# Mutating a nanobody against a Caulobacter response regulator

The starting design was a 116-residue nanobody that sat across a helical face of its target, a response regulator from Caulobacter. All structures and binding effects described here were computed, and none was measured.

Target sequence: MARILIVDDDELLRQVYASALDGAGHYTEEAEHGGRAIEKLERVAFDLVLIDLLMPVREGIETIMEVKRRWPSVKVIAVSAGAGRLHPGTLLDLASGLGADETLMKPASRDVLLTSVARQLRE

Starting nanobody: EVQLVESGGGLVQAGGSLGLSCSASGLTLSDNYNGWYRQAPGKQREFVARIDRYGSTKYADTVKGRFTISRDNAKNTVYLQMNSLKPEDTAVYYCSSVTSGINVYWGQGTLVTVSS

This is the structural model for those sequences.
């Protein structure tokens, strides 16, 4: 069991991820954007953050950098579908270079999501 | 076969109240995340309210304090109590249910019209 923060501006997608993760025995909280995510991280310890890079792209990147700087033990899984002419792979490579512990392409299946979370929580 | 059926829509004057219900067959609502969305003519479907499998609720800022979502597990039904209605609340209201298997189910919708 872990405490996971889901950061995405899409309400339905947050529900999908939250339903899968708490169905697997994790405790979940949600944030609609990076600023709200940082506020929650300041109040409560999290084991993992699942973050959408397209909130917009600059905010997603800045949030990853701040999380890894302020809470280096918190695992970060970055997700992306891409933006404009930027392929998801390009954005995920950038996120990995900025300290994301794992990257996923949206949409992530339930099995891919749960496997990635379990991998990161093992260390 | 999974089916979600909304009821309770209609015409109401601004400032009035209306209660919606969403009955489910083929799934157990208490195991899922359940929600209400709405779509006004010419607009995208937008989030209104949800209740998770633990009973915790969340609301869109535009309805907070006026709308209340609840669930009756024995009746396998989710409700939306809408108070202090405004013309801006006029929309087709849709019930949703999200399973831990990431399936999303929708009802066919019920029309709510709020007159000034």
């Amino acid at each position: 069991m872990a405490r996971i923060l889901i950061v995405d501006d899409d309400e339905l997608l947050r529900q999908v991820y939250a339903s899968a993760l708490d169905g697997a025995g994790h405790y979940t909280e949600e944030a609609e954007h990076g600023g709200r995510a940082i506020e929650k991280l300041e109040r409560v310890a999290f084991d993992l953050v699942l973050i959408d890079l397209l909130m917009p792209v600059r905010e997603g990147i800045e949030t990853i950098m701040e999380v890894k700087r302020r809470w280096p033990s918190v695992k970060v899984i970055a997700v992306s579908a891409g933006a404009g002419r930027l392929h998801p792979g390009t954005l995920l490579d950038l996120a990995s270079g900025l300290g994301a512990d794992e990257t996923l392409m949206k949409p992530a299946s339930r099995d891919v999501l749960l496997t990635s979370v379990a991998r990161q929580l093992r260390e | 076969e999974v089916q979600l059926v909304e009821s309770g829509g209609g015409l109401v004057q601004a400032g009035g109240s209306l209660g919606l219900s969403c009955s489910a067959s083929g799934l157990t609502l208490s195991d899922n995340y359940n929600g209400w969305y709405r779509q006004a003519p010419g607009k995208q479907r937008e989030f209104v309210a949800r209740i998770d499998r633990y009973g915790s609720t969340k609301y869109a800022d535009t309805v907070k304090g006026r709308f209340t979502i609840s669930r009756d597990n024995a009746k396998n039904t989710v409700y939306l109590q809408m108070n202090s209605l405004k013309p801006e609340d006029t929309a087709v209201y849709y019930c949703s249910s999200v399973t831990s298997g990431i399936n999303v189910y929708w009802g066919q919708g019920t029309l709510v019209t709020v007159s000034s």

Residues are numbered sequentially along each chain, without an antibody numbering scheme.

The nanobody lay mainly along the target helix that carries Glu11 through Gly23. Tyr33 of CDR1 covered the middle of that stretch. CDR2 brought Arg50, Arg53 and Lys58 up to the target's acidic side chains, while CDR3 ran past target Val16 and Ser19 to Arg110 on another helix. From the framework, Phe47, Trp106 and Tyr37 met target Glu11, Leu12 and Gln15, respectively.

Each trial was built on and compared with the parent, meaning the best design up to that point.

## Trial 1: S100N

S100N, in CDR3, made predicted binding weaker. Ser100 had hydrogen-bonded through its backbone to target Ser19 and Arg110, and the variant could not be placed with confidence. Asparagine has the same backbone groups, so the old contacts do not explain the result, though a larger side chain may have disturbed the loop.

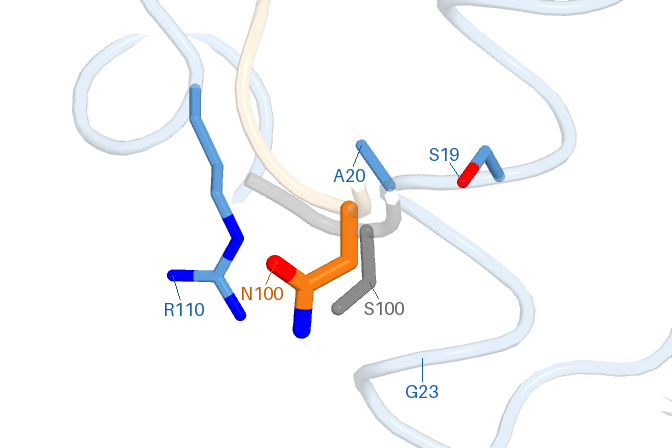
S100N near target Ser19 and Arg110, with the old side chain gray, the new one orange and target residues blue. Only one of the repeated predictions is pictured each time, with dashes for its possible hydrogen bonds; the text follows the consensus of the predictions, so the two can differ.

## Trial 2: Y33F and S100G

With Y33F in CDR1 and S100G in CDR3, predicted binding was much weaker. Tyr33 had packed against target Gln15, Ala18, Ser19 and Asp22, and hydrogen-bonded to Asp22. Phenylalanine keeps the ring but lacks the hydroxyl, while glycine could loosen the backbone that Ser100 had presented to the target. No reliable complex emerged, and either mutation might have been responsible.

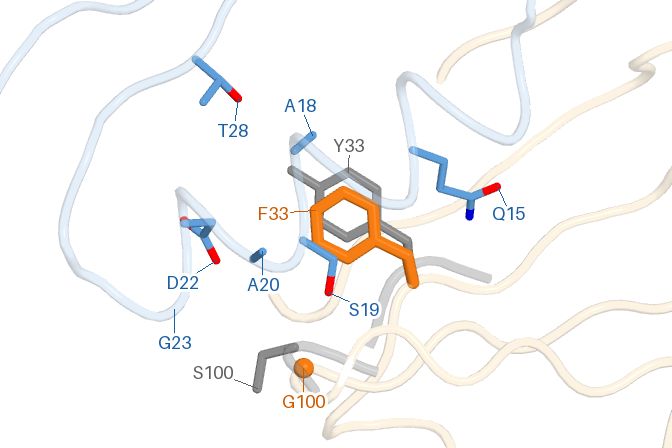
Y33F and S100G with target Gln15, Ala18, Ser19 and Asp22.

## Trial 3: R50K and Y54Q

The CDR2 pair R50K and Y54Q weakened predicted binding sharply. Arg50 had formed salt bridges with target Glu11 and Glu30 while lying against Gln15, and Tyr54 had rested on target Asp22. The variant's position was uncertain. Lysine's single amino group may span two carboxylates less well than arginine's broad guanidinium, but the loss of the aromatic ring could also have mattered.

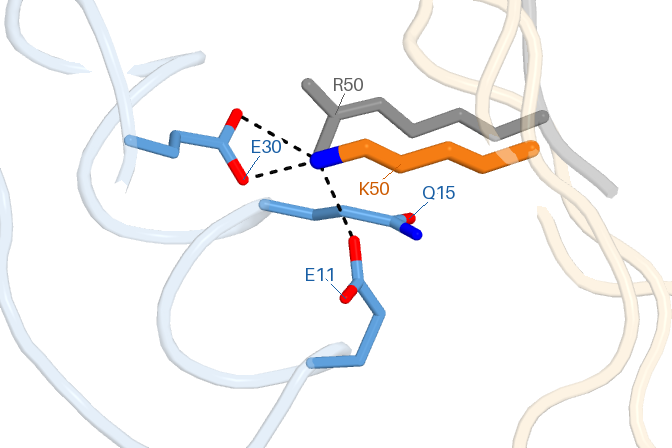
R50K beside target Glu11, Gln15 and Glu30.

## Trial 4: T99V and G101R

Predicted binding was far weaker after T99V and G101R, both in CDR3. Thr99 had made a backbone hydrogen bond to target Ser19, and Gly101 had only grazed target Arg110. With no dependable model, I can only suggest that the new arginine repelled Arg110, or that trading threonine's hydroxyl for a methyl unsettled the loop.

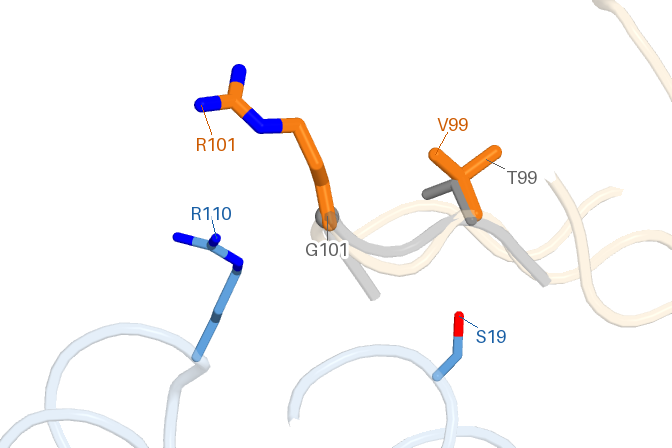
G101R and T99V near target Ser19 and Arg110, with the variant overlaid on the parent's pose.

## Trial 5: R50Y and V98S

Combining R50Y in CDR2 with V98S in CDR3 gave much weaker predicted binding and no well-defined complex. Tyrosine could not supply the charge that Arg50 had offered target Glu11 and Glu30. Serine is also smaller and more polar than Val98, which had packed against target Val16. Both were plausible losses, and this trial could not separate them.

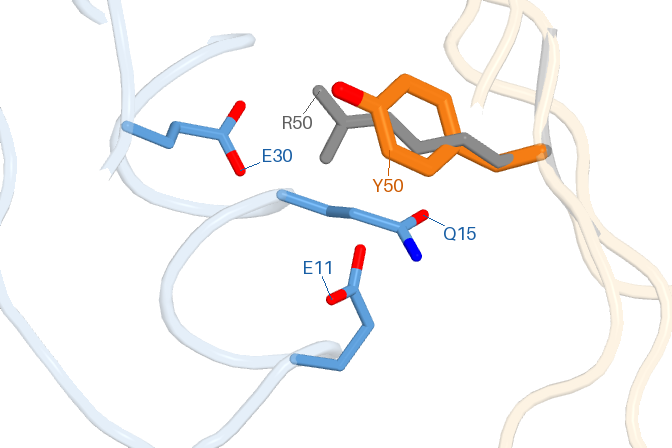
R50Y among target Glu11, Gln15 and Glu30, superimposed on the parent's pose.

## Trial 6: G101D and I102L

G101D and I102L, neighbors in CDR3, left predicted binding far weaker. Ile102 had leaned on target Val16 and Arg110, and leucine, though equally hydrophobic, branches at a different carbon. Aspartate should complement Arg110, but it also restricts a backbone that glycine left flexible. The placement was too doubtful to show which change mattered.

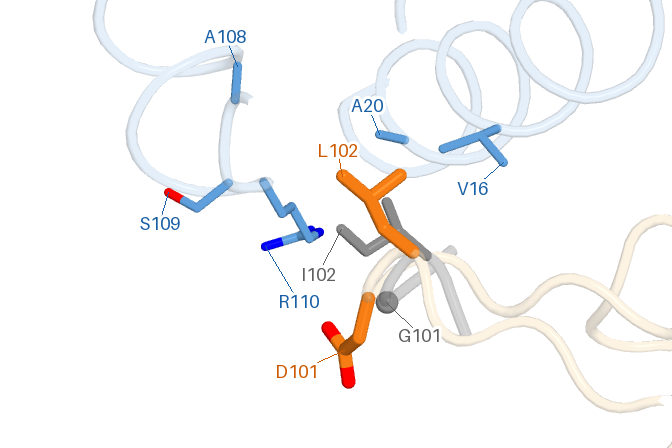
I102L and G101D near target Val16, Ala20 and Arg110.

## Trial 7: R53N and I102T

A large drop in predicted binding followed R53N in CDR2 and I102T in CDR3. Arg53 had made a salt bridge with target Asp22 and hydrogen bonds to Ser19, including its backbone. Asparagine is shorter and neutral, and threonine offers target Val16 less hydrophobic surface than isoleucine did. Either could account for the lack of a convincing pose.

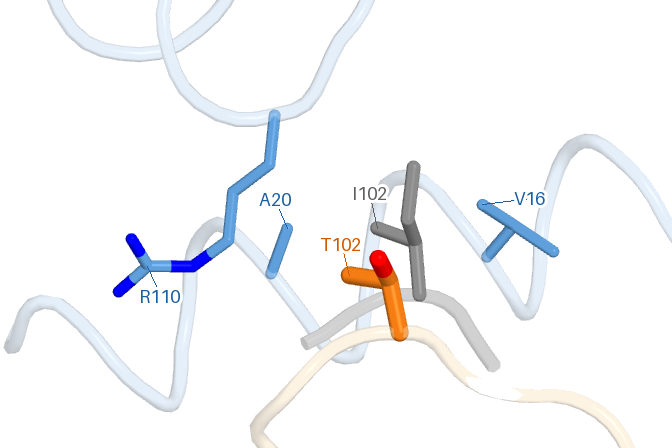
I102T by target Val16, Ala20 and Arg110, laid onto the parent's pose.

## Trial 8: Y54F and K58R

The CDR2 pair Y54F and K58R made predicted binding stronger. Phe54 rested on target Asp22 as tyrosine had, suggesting that the hydroxyl was dispensable there. Lys58 had packed against target Glu11 and formed salt bridges with Glu11 and Glu32. Arg58 kept only the Glu11 bridge and remained near the like charge of target Arg14.

These contacts did not explain the gain, and neither mutation could be credited alone. Both were carried forward in the new parent.

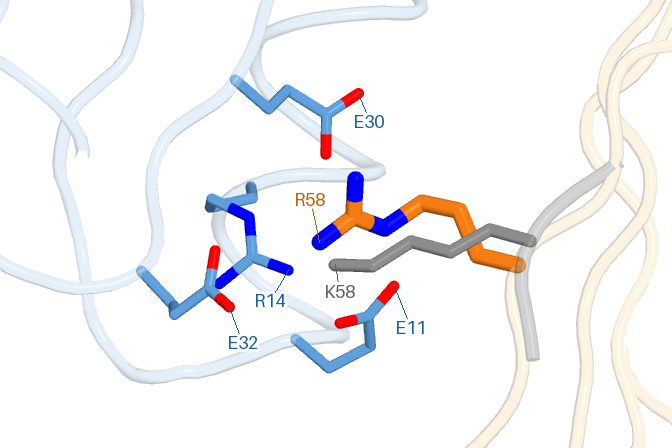
K58R with target Glu11, Arg14, Glu30 and Glu32.

## Trial 9: R53K and G101D

Predicted binding became weaker with R53K in CDR2 and G101D in CDR3. Lys53 merely packed against target Asp22, without arginine's salt bridge or its hydrogen bonds to Ser19. Meanwhile, Asp101 gained a salt bridge with target Arg110, and the nanobody's Ile102 picked up target Ala20. The new contacts apparently did not make up for the lost arginine network, which a positive charge alone had not preserved.

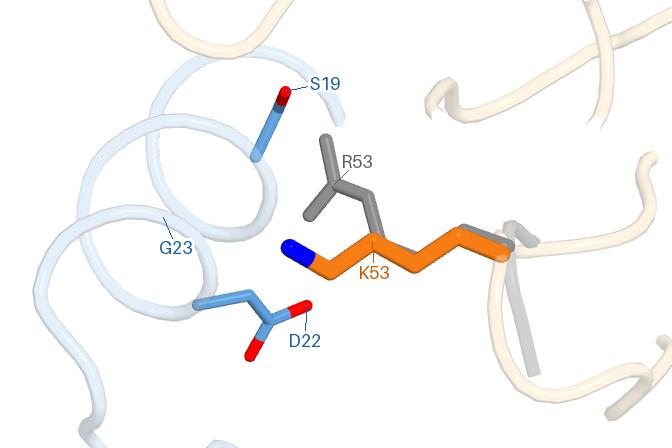
R53K next to target Ser19, Asp22 and Gly23.

## Trial 10: R58Q and G101N

R58Q in CDR2, together with G101N in CDR3, made predicted binding much weaker, and no orientation was trustworthy. Glutamine removed the charge behind Arg58's salt bridge with target Glu11. Asparagine added bulk beside target Arg110 without an opposite charge. The lost bridge seemed the simpler explanation, but it was not tested alone here.

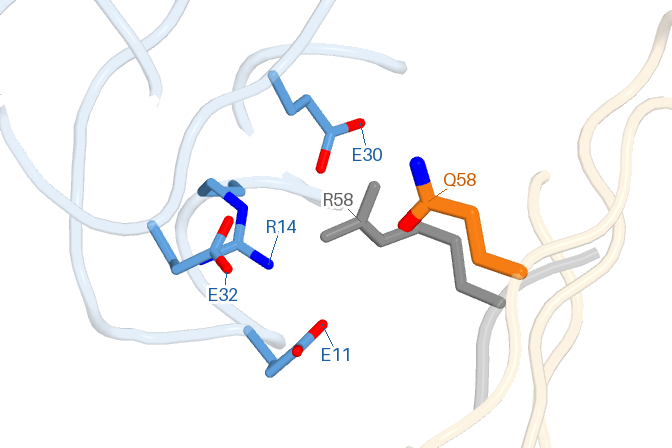
R58Q near target Glu11, Arg14, Glu30 and Glu32.

## Trial 11: Y33F and R58K

For Y33F with R58K, predicted binding was far weaker and the complex unresolved. Lysine at CDR2 position 58 had been compatible with the starting interface, so suspicion fell on CDR1, where Phe33 could not hydrogen-bond to target Asp22. The reversion to lysine may still have contributed.

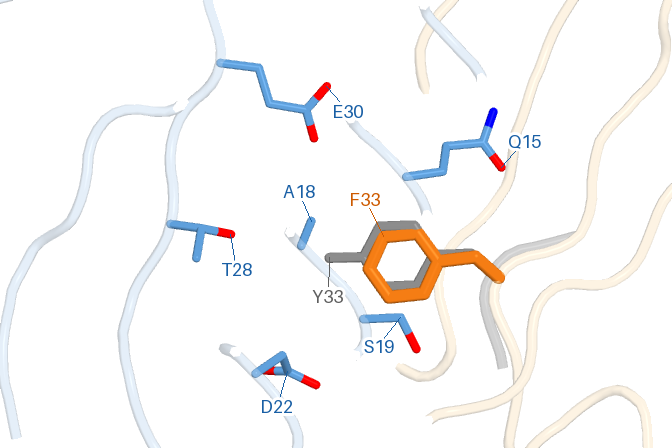
Y33F facing target Gln15, Ala18, Ser19 and Asp22.

## Trial 12: Y33H and G101V

Y33H in CDR1 and G101V in CDR3 together weakened predicted binding greatly. Histidine can hydrogen-bond, but its smaller ring may not both cover the target helix and reach Asp22 as Tyr33 did. Valine put a branched side chain where glycine had skimmed target Arg110. Without a credible pose, the cause stayed open.

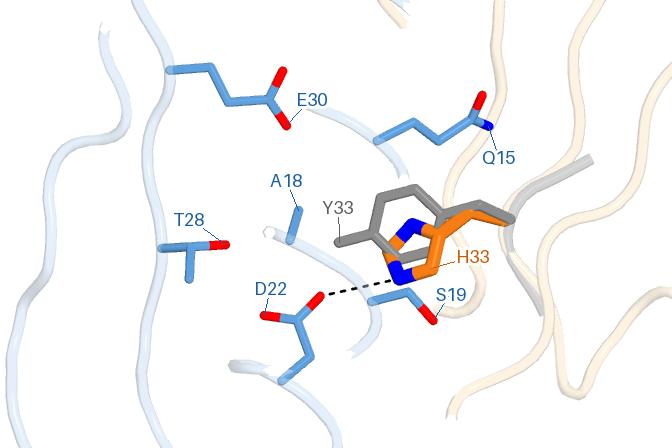
Y33H against target Gln15, Ala18, Ser19 and Asp22.

## Trial 13: R50I

On its own, R50I in CDR2 gave much weaker predicted binding. The variant had no settled position, but this time the loss belonged to a single mutation. Isoleucine put a short hydrocarbon where arginine had bridged target Glu11 and Glu30. Taken with the lysine and tyrosine variants, this suggested that the site favored both the charge and the shape of arginine.

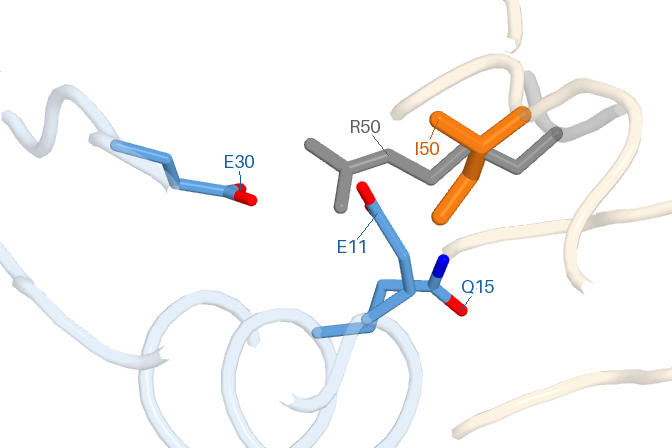
R50I facing target Glu11, Gln15 and Glu30.

## Trial 14: R53T and F54I

Changing adjacent CDR2 residues with R53T and F54I made predicted binding far weaker. Threonine lacks the length and charge with which Arg53 had engaged target Ser19 and Asp22, and isoleucine lacks the flat face that Phe54 had laid on Asp22. Losing both may explain why the variant could not be reliably positioned.

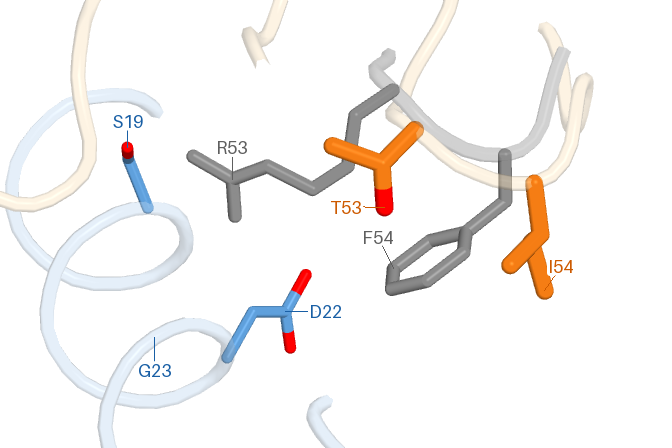
R53T and F54I near target Ser19, Asp22 and Gly23.

## Trial 15: R53F and I102Q

Predicted binding was much weaker with R53F in CDR2 and I102Q in CDR3. Phenylalanine could not reproduce Arg53's polar contacts with target Ser19 and Asp22, and glutamine brought an amide to where Ile102 had met target Val16. Both looked like chemical mismatches, although the model was too uncertain to confirm either.

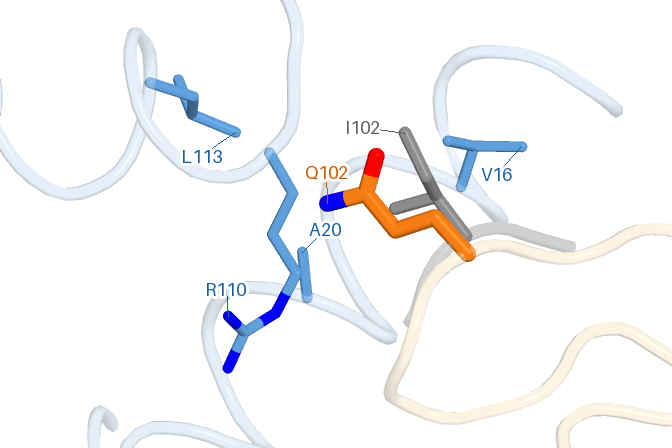
I102Q near target Val16, Ala20, Arg110 and Leu113, overlaid on the parent's pose.

## Trial 16: R58N

The single CDR2 mutation R58N produced far weaker predicted binding and an ill-defined complex. A short, neutral side chain should have eased any repulsion from target Arg14, but it could not form a salt bridge with Glu11. As with glutamine, attraction to the acidic patch seemed to matter more than that repulsion.

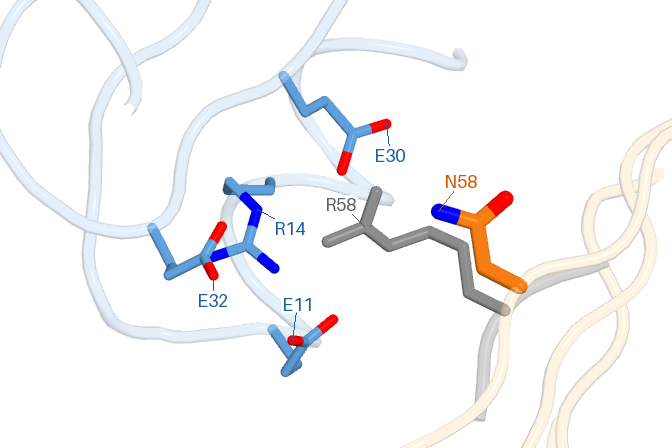
R58N beside target Glu11, Arg14, Glu30 and Glu32.

## Trial 17: I102M

I102M alone, in CDR3, made predicted binding much stronger. Met102 kept isoleucine's contacts with target Val16 and Arg110 and extended to Tyr17, Ala20 and Leu113. The nanobody's Val98 also gained a backbone hydrogen bond to target Ser19.

Methionine's long, flexible, unbranched side chain probably reached into a largely hydrophobic recess between the two helices. That reading fitted the earlier variants, since leucine is branched and threonine and glutamine are polar, though each had come with a second mutation. This design became the parent.

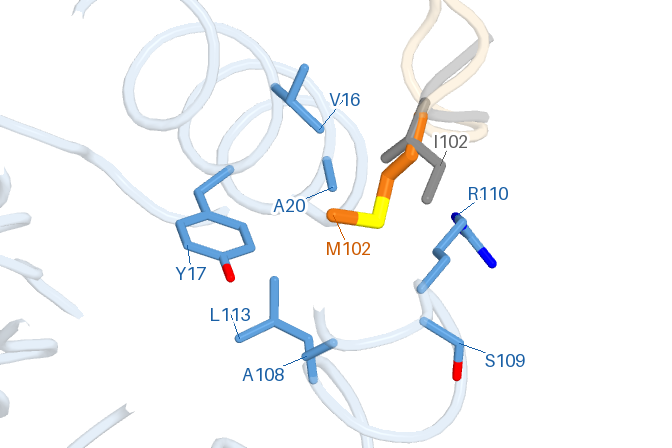
I102M among target Val16, Tyr17, Ala20, Arg110 and Leu113.

## Trial 18: R58K and G101D

With R58K in CDR2 and G101D in CDR3, predicted binding was essentially unchanged. Lys58 formed a salt bridge with target Glu30 in place of arginine's bridge with Glu11, and stayed close to Arg14. Asp101 again paired with target Arg110. The mutations may each have been neutral or may have offset one another, and the parent was kept.

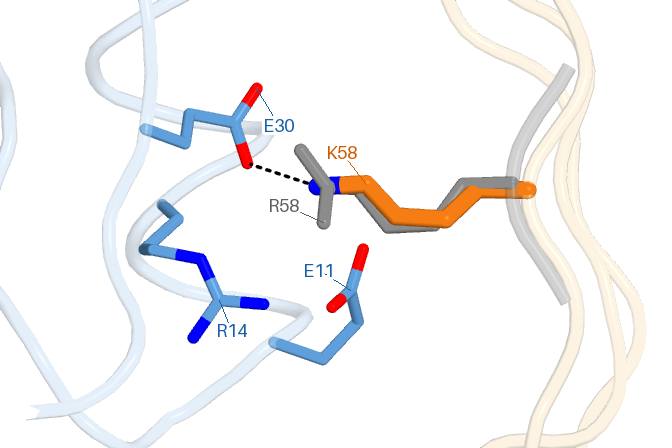
R58K with target Glu11, Arg14 and Glu30.

## The final design

The best design came from trial 17 and carried Y54F, K58R and I102M. Its predicted binding was much stronger than that of the starting nanobody, and its modelled interface was moderately confident.

Final nanobody: EVQLVESGGGLVQAGGSLGLSCSASGLTLSDNYNGWYRQAPGKQREFVARIDRFGSTRYADTVKGRFTISRDNAKNTVYLQMNSLKPEDTAVYYCSSVTSGMNVYWGQGTLVTVSS

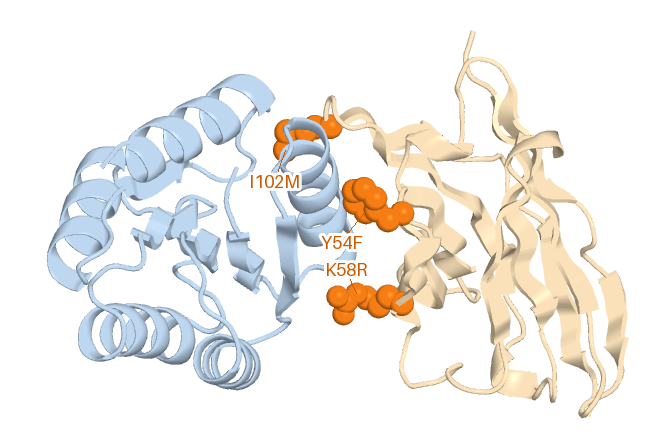
The final complex, with the target pale blue, the nanobody pale orange and the side chains at positions 54, 58 and 102 as orange spheres.

## What this target wants from a binder

The predictions favored a long, flexible hydrophobic side chain at nanobody position 102, with methionine reaching target Val16, Tyr17, Ala20 and Leu113. They also favored positive charge facing target Glu11 and Glu30: arginine at 50, and arginine or lysine at 58. Single mutations to neutral residues at either position sharply weakened predicted binding.

Around target Ser19 and Asp22, the preferred set was Tyr33 with its hydroxyl, Arg53 and an aromatic ring at 54, although that evidence came from paired mutations. CDR3 residues 98 to 100 held Ser19 through their backbone, and the predictions favored leaving them alone. Glycine sufficed at 101, where aspartate could pair with target Arg110 but never came with a net gain.

The changes to avoid were those that neutralized the CDR2 charges, put a polar residue at 102 or removed the Tyr33 hydroxyl. Even swapping arginine for lysine at 50 or 53 came with weaker predicted binding, suggesting that shape counted there as well as charge.